# Designing a minibinder against an Amycolatopsis GNAT family acetyltransferase

Target, an acetyltransferase (GNAT) family protein from unclassified Amycolatopsis: MVEGTAGQWWAEALGFRPVRTIVRQVLVLADVDGPDGSRWEVEVPAGYRLRRLRAAEAESRSQALKQRVVVAVHEESGEVAGFTETCVHPRRPDWGYQRDTAVLAAHRGHGLGRCLKADMARWLVADCPALERISTTTGAENTHMIRVNEAVGYVTLRSMIAMQLPVGTERFNGDQ

Starting minibinder: MLKLPERYKGFGDIYMEYEFEDDDYAILVFASRLPDGEVLRRPLPVELDENGDPLPEAYDELEEIVEELIEEVRRRRRRR

All structures and binding outcomes described here were predicted by computation, and none was measured.

## Variant 1: L2Y, V73A and R77E

Together, L2Y, V73A and R77E reduced predicted binding relative to the starting design, which remained the baseline (the best design so far). In the binder's helix, V73 had rested against target V167, and R77 had hydrogen-bonded to the backbone of target V167 and G168. Loop residue L2 had only grazed the target. Alanine offers less nonpolar surface, and glutamate cannot donate arginine's hydrogen bonds, so the helix may have lost its hold. The variant could not be placed reliably, however, leaving its contacts unknown.

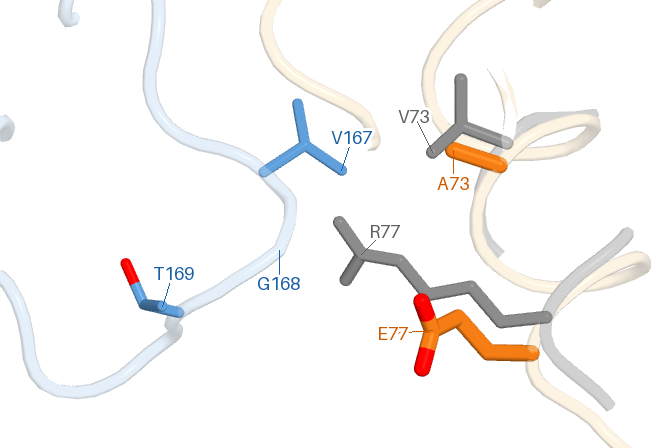
R77E and V73A overlaid on the baseline pose near target V167, G168 and T169, with old side chains gray, new ones orange and target residues blue. Each close-up shows one of several predicted models, with close polar atoms joined by dashes; some don't hold up in repeat predictions, and the text doesn't count them.

## Variant 2: G12Q

With G12Q, the modelled interface deteriorated. Both glycine and glutamine at this binder loop position only brushed target V167 and G168, although the binder shifted. The contacts did not explain the loss, but the loop may need glycine's backbone freedom.

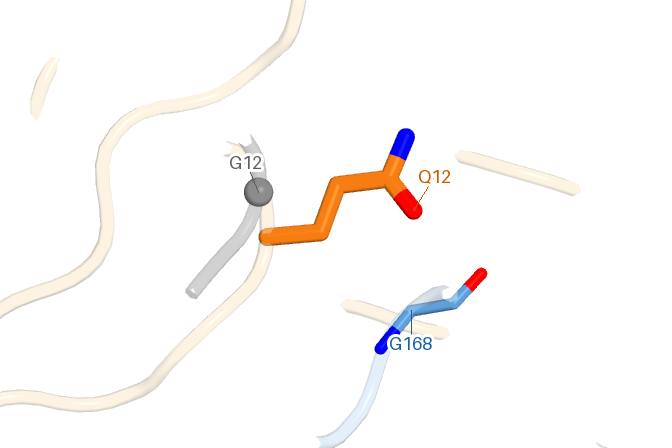
G12Q beside target G168.

## Variant 3: R7E

R7E left predicted binding essentially unchanged and was not retained. R7, in a binder loop, had lain against the similarly charged target R20. Glutamate removed that potential repulsion but found no lasting partner of its own.

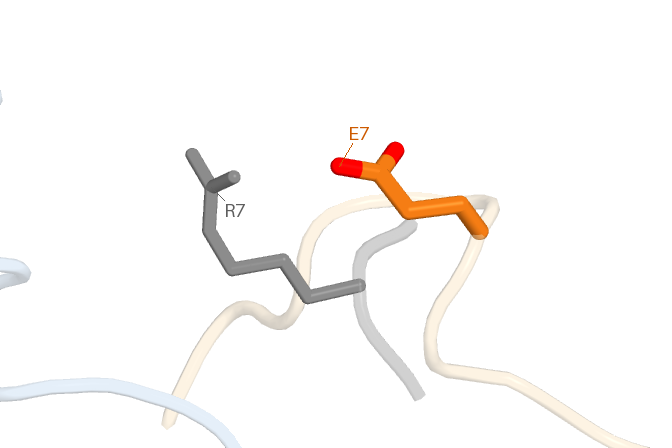
R7E with the old binder overlaid on the new pose, and no target residue near enough to draw.

## Variant 4: M16K, F20V and R74A

Predicted affinity fell sharply with M16K, F20V and R74A, and no dependable pose emerged. On the binder's first strand, M16 had contacted target M1, F16 and M163, while F20 had nestled among target L65, C87, V88, G96 and Y97. Helix residue R74 had been marginal. Placing a charge among nonpolar groups and shrinking a well-surrounded ring were both plausible causes.

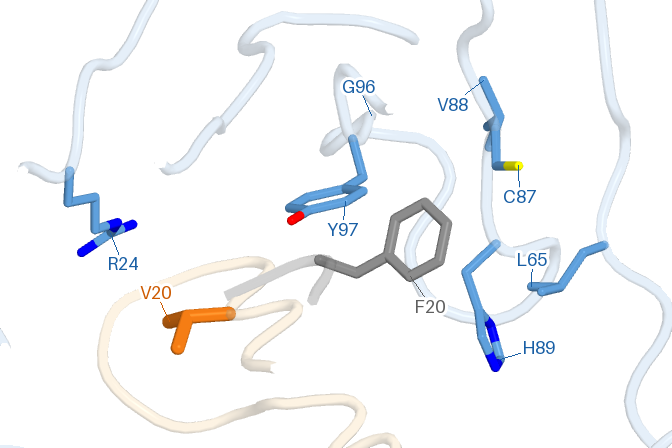
F20V overlaid on the baseline pose among target L65, C87, V88, H89, G96 and Y97.

## Variant 5: F30I

The replacement F30I was predicted to be damaging. From the binder's second strand, F30 had reached target F16. Isoleucine did not maintain that contact, and binder Y18 also lost touch with target M1. Nonpolar character alone seemed insufficient here, perhaps because the site needed the reach and flat face of a ring.

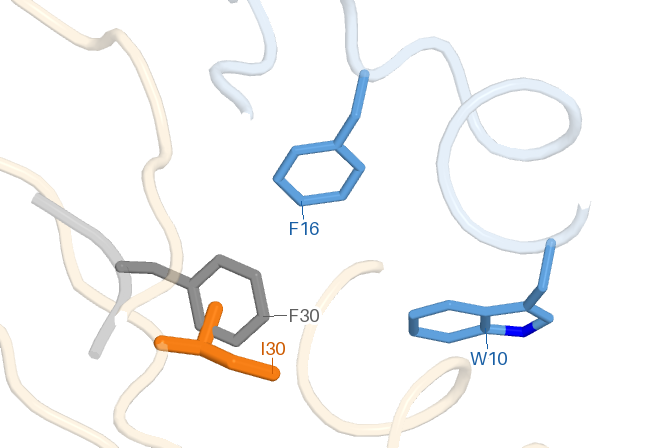
F30I near target W10 and F16.

## Variant 6: K3N

Predicted binding was improved by K3N, and this variant became the baseline. K3, in the binder's opening loop, had made only glancing contact with target D100, and asparagine made no persistent contact. Direct interactions therefore did not account for the gain, which may have come from an effect on the loop itself.

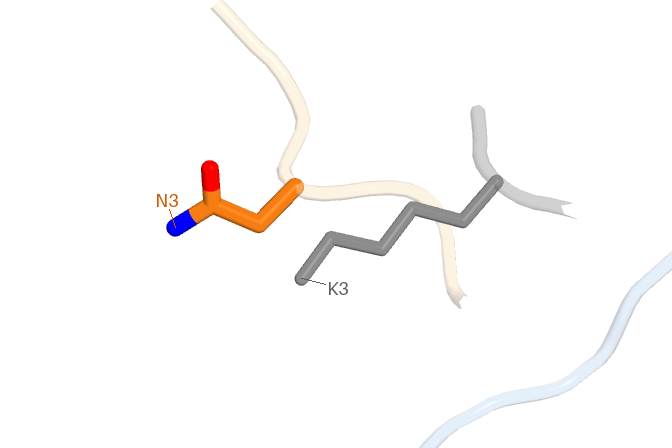
K3N with the old binder overlaid on the new pose, and no target residue within drawing range.

## Variant 7: I14Y, Y18M and E19W

The modelled interface deteriorated severely under I14Y, Y18M and E19W, all on the binder's first strand. I14 had fitted against target F16, L165 and V167 while pairing its backbone with L165. Y18 had contacted target M1 and M160, and E19 had lain against target Y97 and formed a salt bridge with target R99. Added bulk or the lost charge may have disrupted this strand, but the pose was too uncertain to tell.

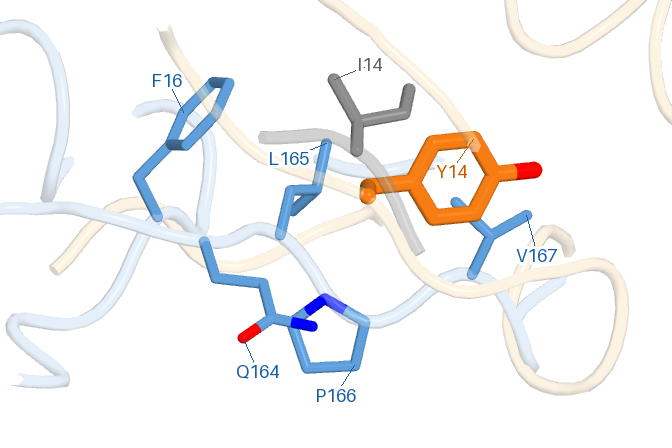
I14Y overlaid on the baseline pose beside target F16, L165 and V167.

## Variant 8: I14L, I65L and I70S

The combination I14L, I65L and I70S was predicted to be tolerated, without displacing the baseline. Leucine at binder position 14 preserved the backbone hydrogen bond and packing with target L165 but lost target F16 and V167. In the helix, the small, polar S70 kept target V167 but gave up L165 and F172. Binder position 65 stayed clear of the target.

As the binder shifted, its M16 gained target W10 and its E17 gained target A162, while its D13 and F20 lost some contacts. The gains may have offset the losses.

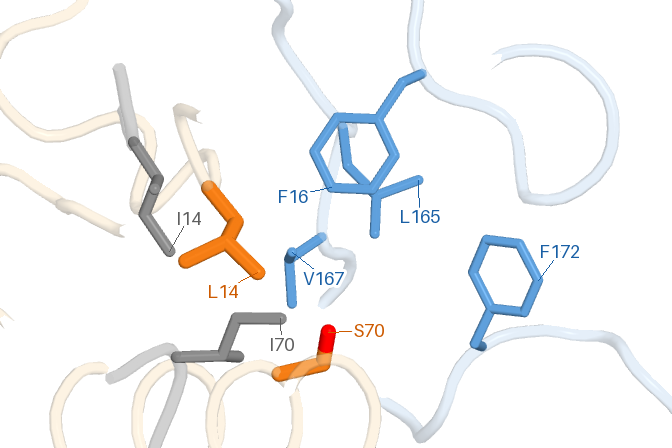
I14L and I70S near target F16, L165, V167 and F172.

## Variant 9: R7Y, Y8Q and P45L

Predicted affinity rose sharply with R7Y, Y8Q and P45L, and all three joined K3N in the baseline. In the preceding baseline, binder R7 had formed a salt bridge with target D100, whereas tyrosine lay against target A162. Its loop neighbor, previously without a stable contact, skimmed target Q164 as Q8. On the binder's third strand, P45 had hardly reached target R91, but leucine settled against target W95, whose broad ring suits a nonpolar partner.

The binder also moved. Its E17 gained a hydrogen bond to target Y97, and its Y18 and E19 gained backbone hydrogen bonds to target R24, while a few packing contacts were lost. New nonpolar contacts and a better-anchored first strand probably contributed, but no single replacement could be credited.

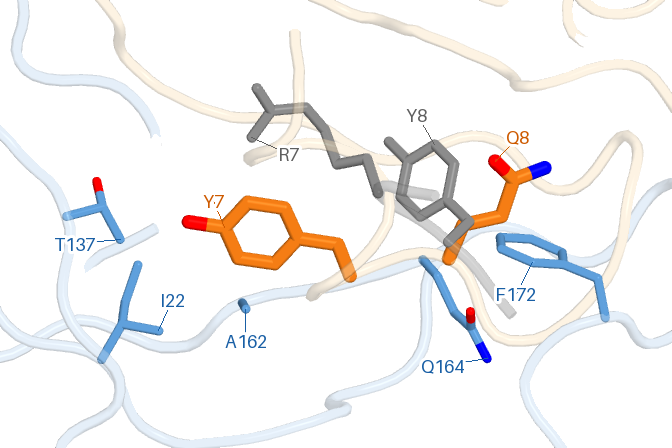
R7Y and Y8Q near target A162 and Q164, with the old binder overlaid on the new pose.

## Variant 10: F20Y

F20Y made no appreciable difference to predicted binding, so phenylalanine stayed. Tyrosine retained the contacts with target C87, V88, H89, W95, G96 and Y97, losing only L65. The site apparently accepted either ring and gained nothing from the hydroxyl.

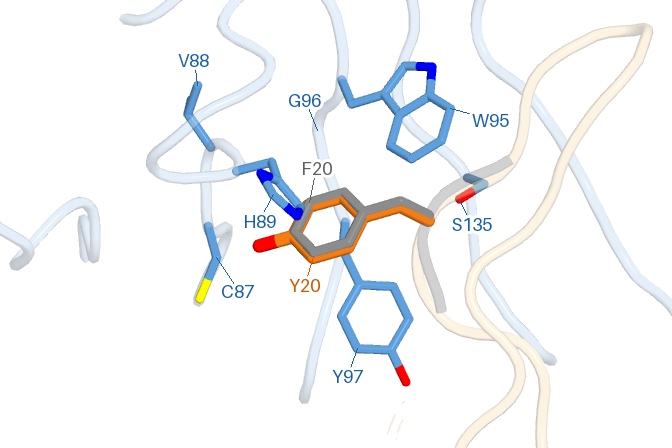
F20Y among target C87, V88, H89, W95, G96 and Y97.

## Variant 11: E63P

E63P was predicted to be highly damaging and gave no credible pose. E63 had leaned on target L14 from the binder's helix. Proline lacks the amide hydrogen needed for helical hydrogen bonding, so it probably distorted a helix that also carried binder Y59, L62 and V66 to target W10 and F16.

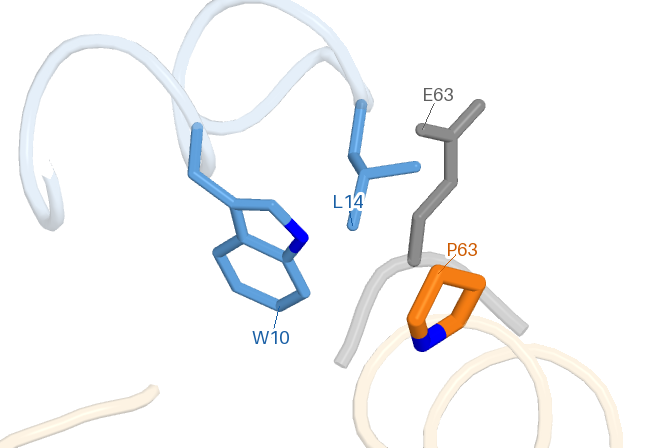
E63P near target W10 and L14.

## Variant 12: E19Y

Predicted binding was greatly reduced by E19Y. Binder E19 had made backbone hydrogen bonds with target R24 and S135 and had rested on target Y97. Tyrosine lost those bonds and only grazed target V2, Y97 and S135. In the shifted pose, binder E17 and Y18 lost their hydrogen bonds too, and F20 lost target C87. The bulky ring seemed to unseat this stretch of strand, which would also fit the result of variant 7, containing E19W.

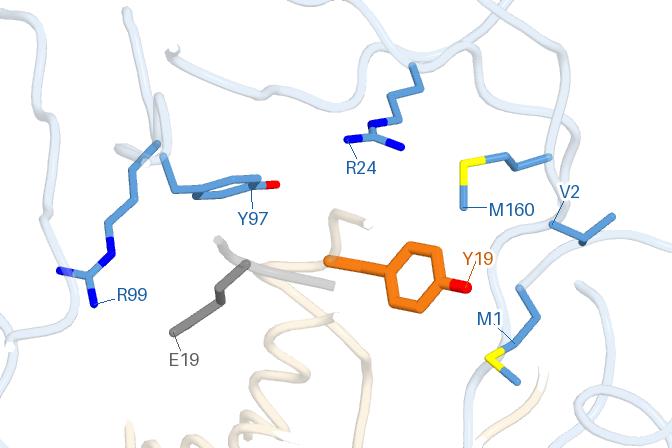
E19Y near target V2, R24, Y97 and R99.

## Variant 13: Y18H, F20Y and V66A

With Y18H, F20Y and V66A, predicted affinity fell steeply. Binder H18 kept the backbone hydrogen bond to target R24 and the contact with M160, but no longer packed against R24. Y20 retained only target W95 as the binder moved, and alanine in the helix lost V66's contact with target F16. Because F20Y alone had been tolerated, the smaller side chains at 18 and 66, or their combination with it, were the likelier cause.

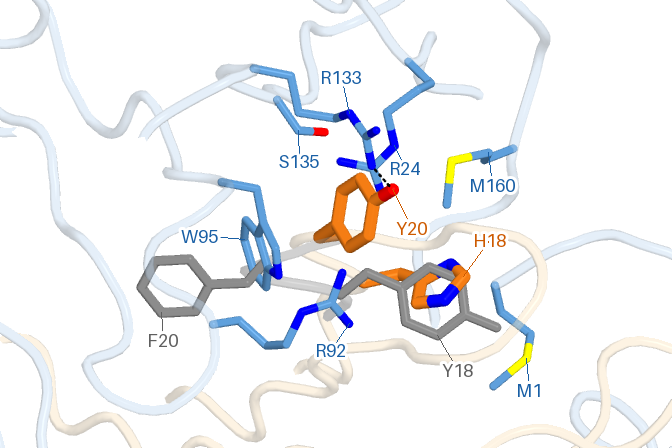
F20Y and Y18H near target R24, W95 and M160.

## Variant 14: M16R, L28I and D53E

M16R, L28I and D53E caused a large deterioration in the modelled interface. Arginine gave up binder M16's packing against target M1 and F16, and I28, on the second strand, lost a faint contact with target M1. In a binder loop, the longer E53 still touched target V2 and T5 but lacked aspartate's hydrogen bonds to them. The pose shifted, and a new salt bridge between binder E19 and target R24 did not compensate. As in variant 4, a positive charge at binder position 16 was a suspect, though it was never tested alone.

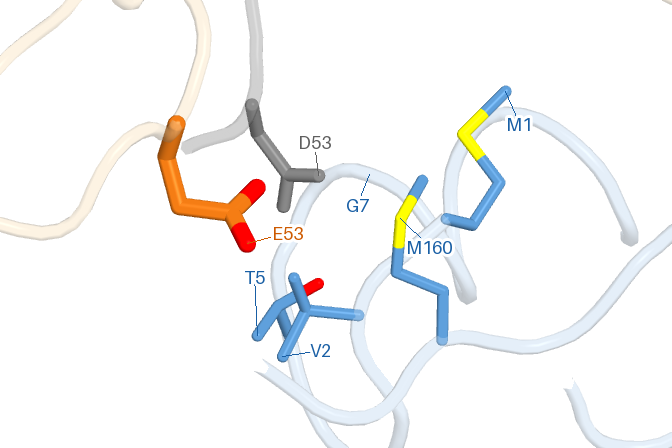
D53E near target M1, V2 and T5.

## Variant 15: D13W, Y18E and F20T

D13W, Y18E and F20T lowered predicted affinity drastically. In the binder loop, tryptophan exchanged D13's contacts with target P166 and V167 for packing on Q164. E18 left target R24 and M160 to hydrogen-bond with T137, and T20 traded the ring's extensive packing for a hydrogen bond to target R24. The first strand slipped, so that binder I14 paired with target M163 instead of L165. Losing two aromatic anchors may have allowed this change of register.

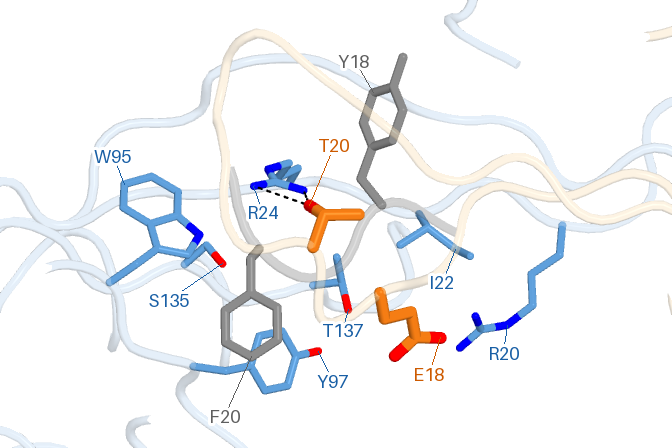
F20T and Y18E near target R24, W95, Y97 and T137.

## The best design and what the target favors

Variant 9, carrying K3N, R7Y, Y8Q and P45L, was the best overall. Its modelled interface was confident, and its predicted binding was greatly improved over the start.

Final sequence: MLNLPEYQKGFGDIYMEYEFEDDDYAILVFASRLPDGEVLRRPLLVELDENGDPLPEAYDELEEIVEELIEEVRRRRRRR

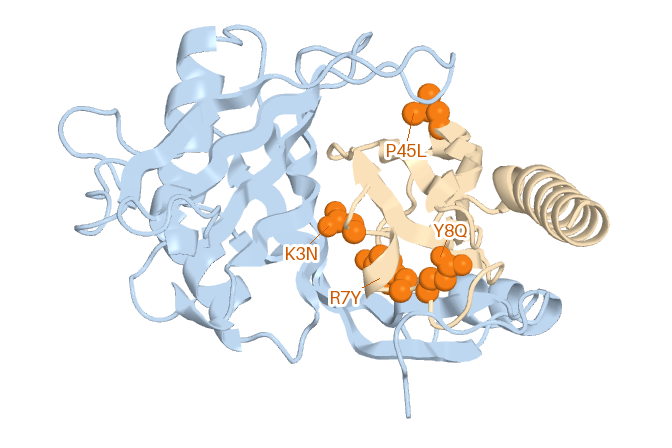
The final complex, with the target pale blue, the binder pale orange and side chains that differ from the start as orange spheres.

The predictions favored an interface built on the binder's first strand: aliphatic I14 paired with target L165, nonpolar M16 against target M1 and F16, Y18 and E19 anchored at target R24, and phenylalanine or tyrosine at 20 beside target W95 and Y97. Just beyond it, acidic binder residues E21, D22 and D23 met target R24, R158, R92 and R133, although these pairings went untested.

Around this core, the models favored aromatic F30 against target W10 and F16, and an intact helix presenting Y59, L62 and V66 to the same patch. They also favored N3 and, as a set, Y7, Q8 and L45.

The single replacements argued against giving up glycine at 12, placing isoleucine at 30, adding a bulky ring at 19 or putting proline at 63. Combined replacements suggested, less certainly, avoiding a positive charge at 16 and smaller side chains at 18 and 20, and preserving the hydrogen bonds of binder D53 and R77.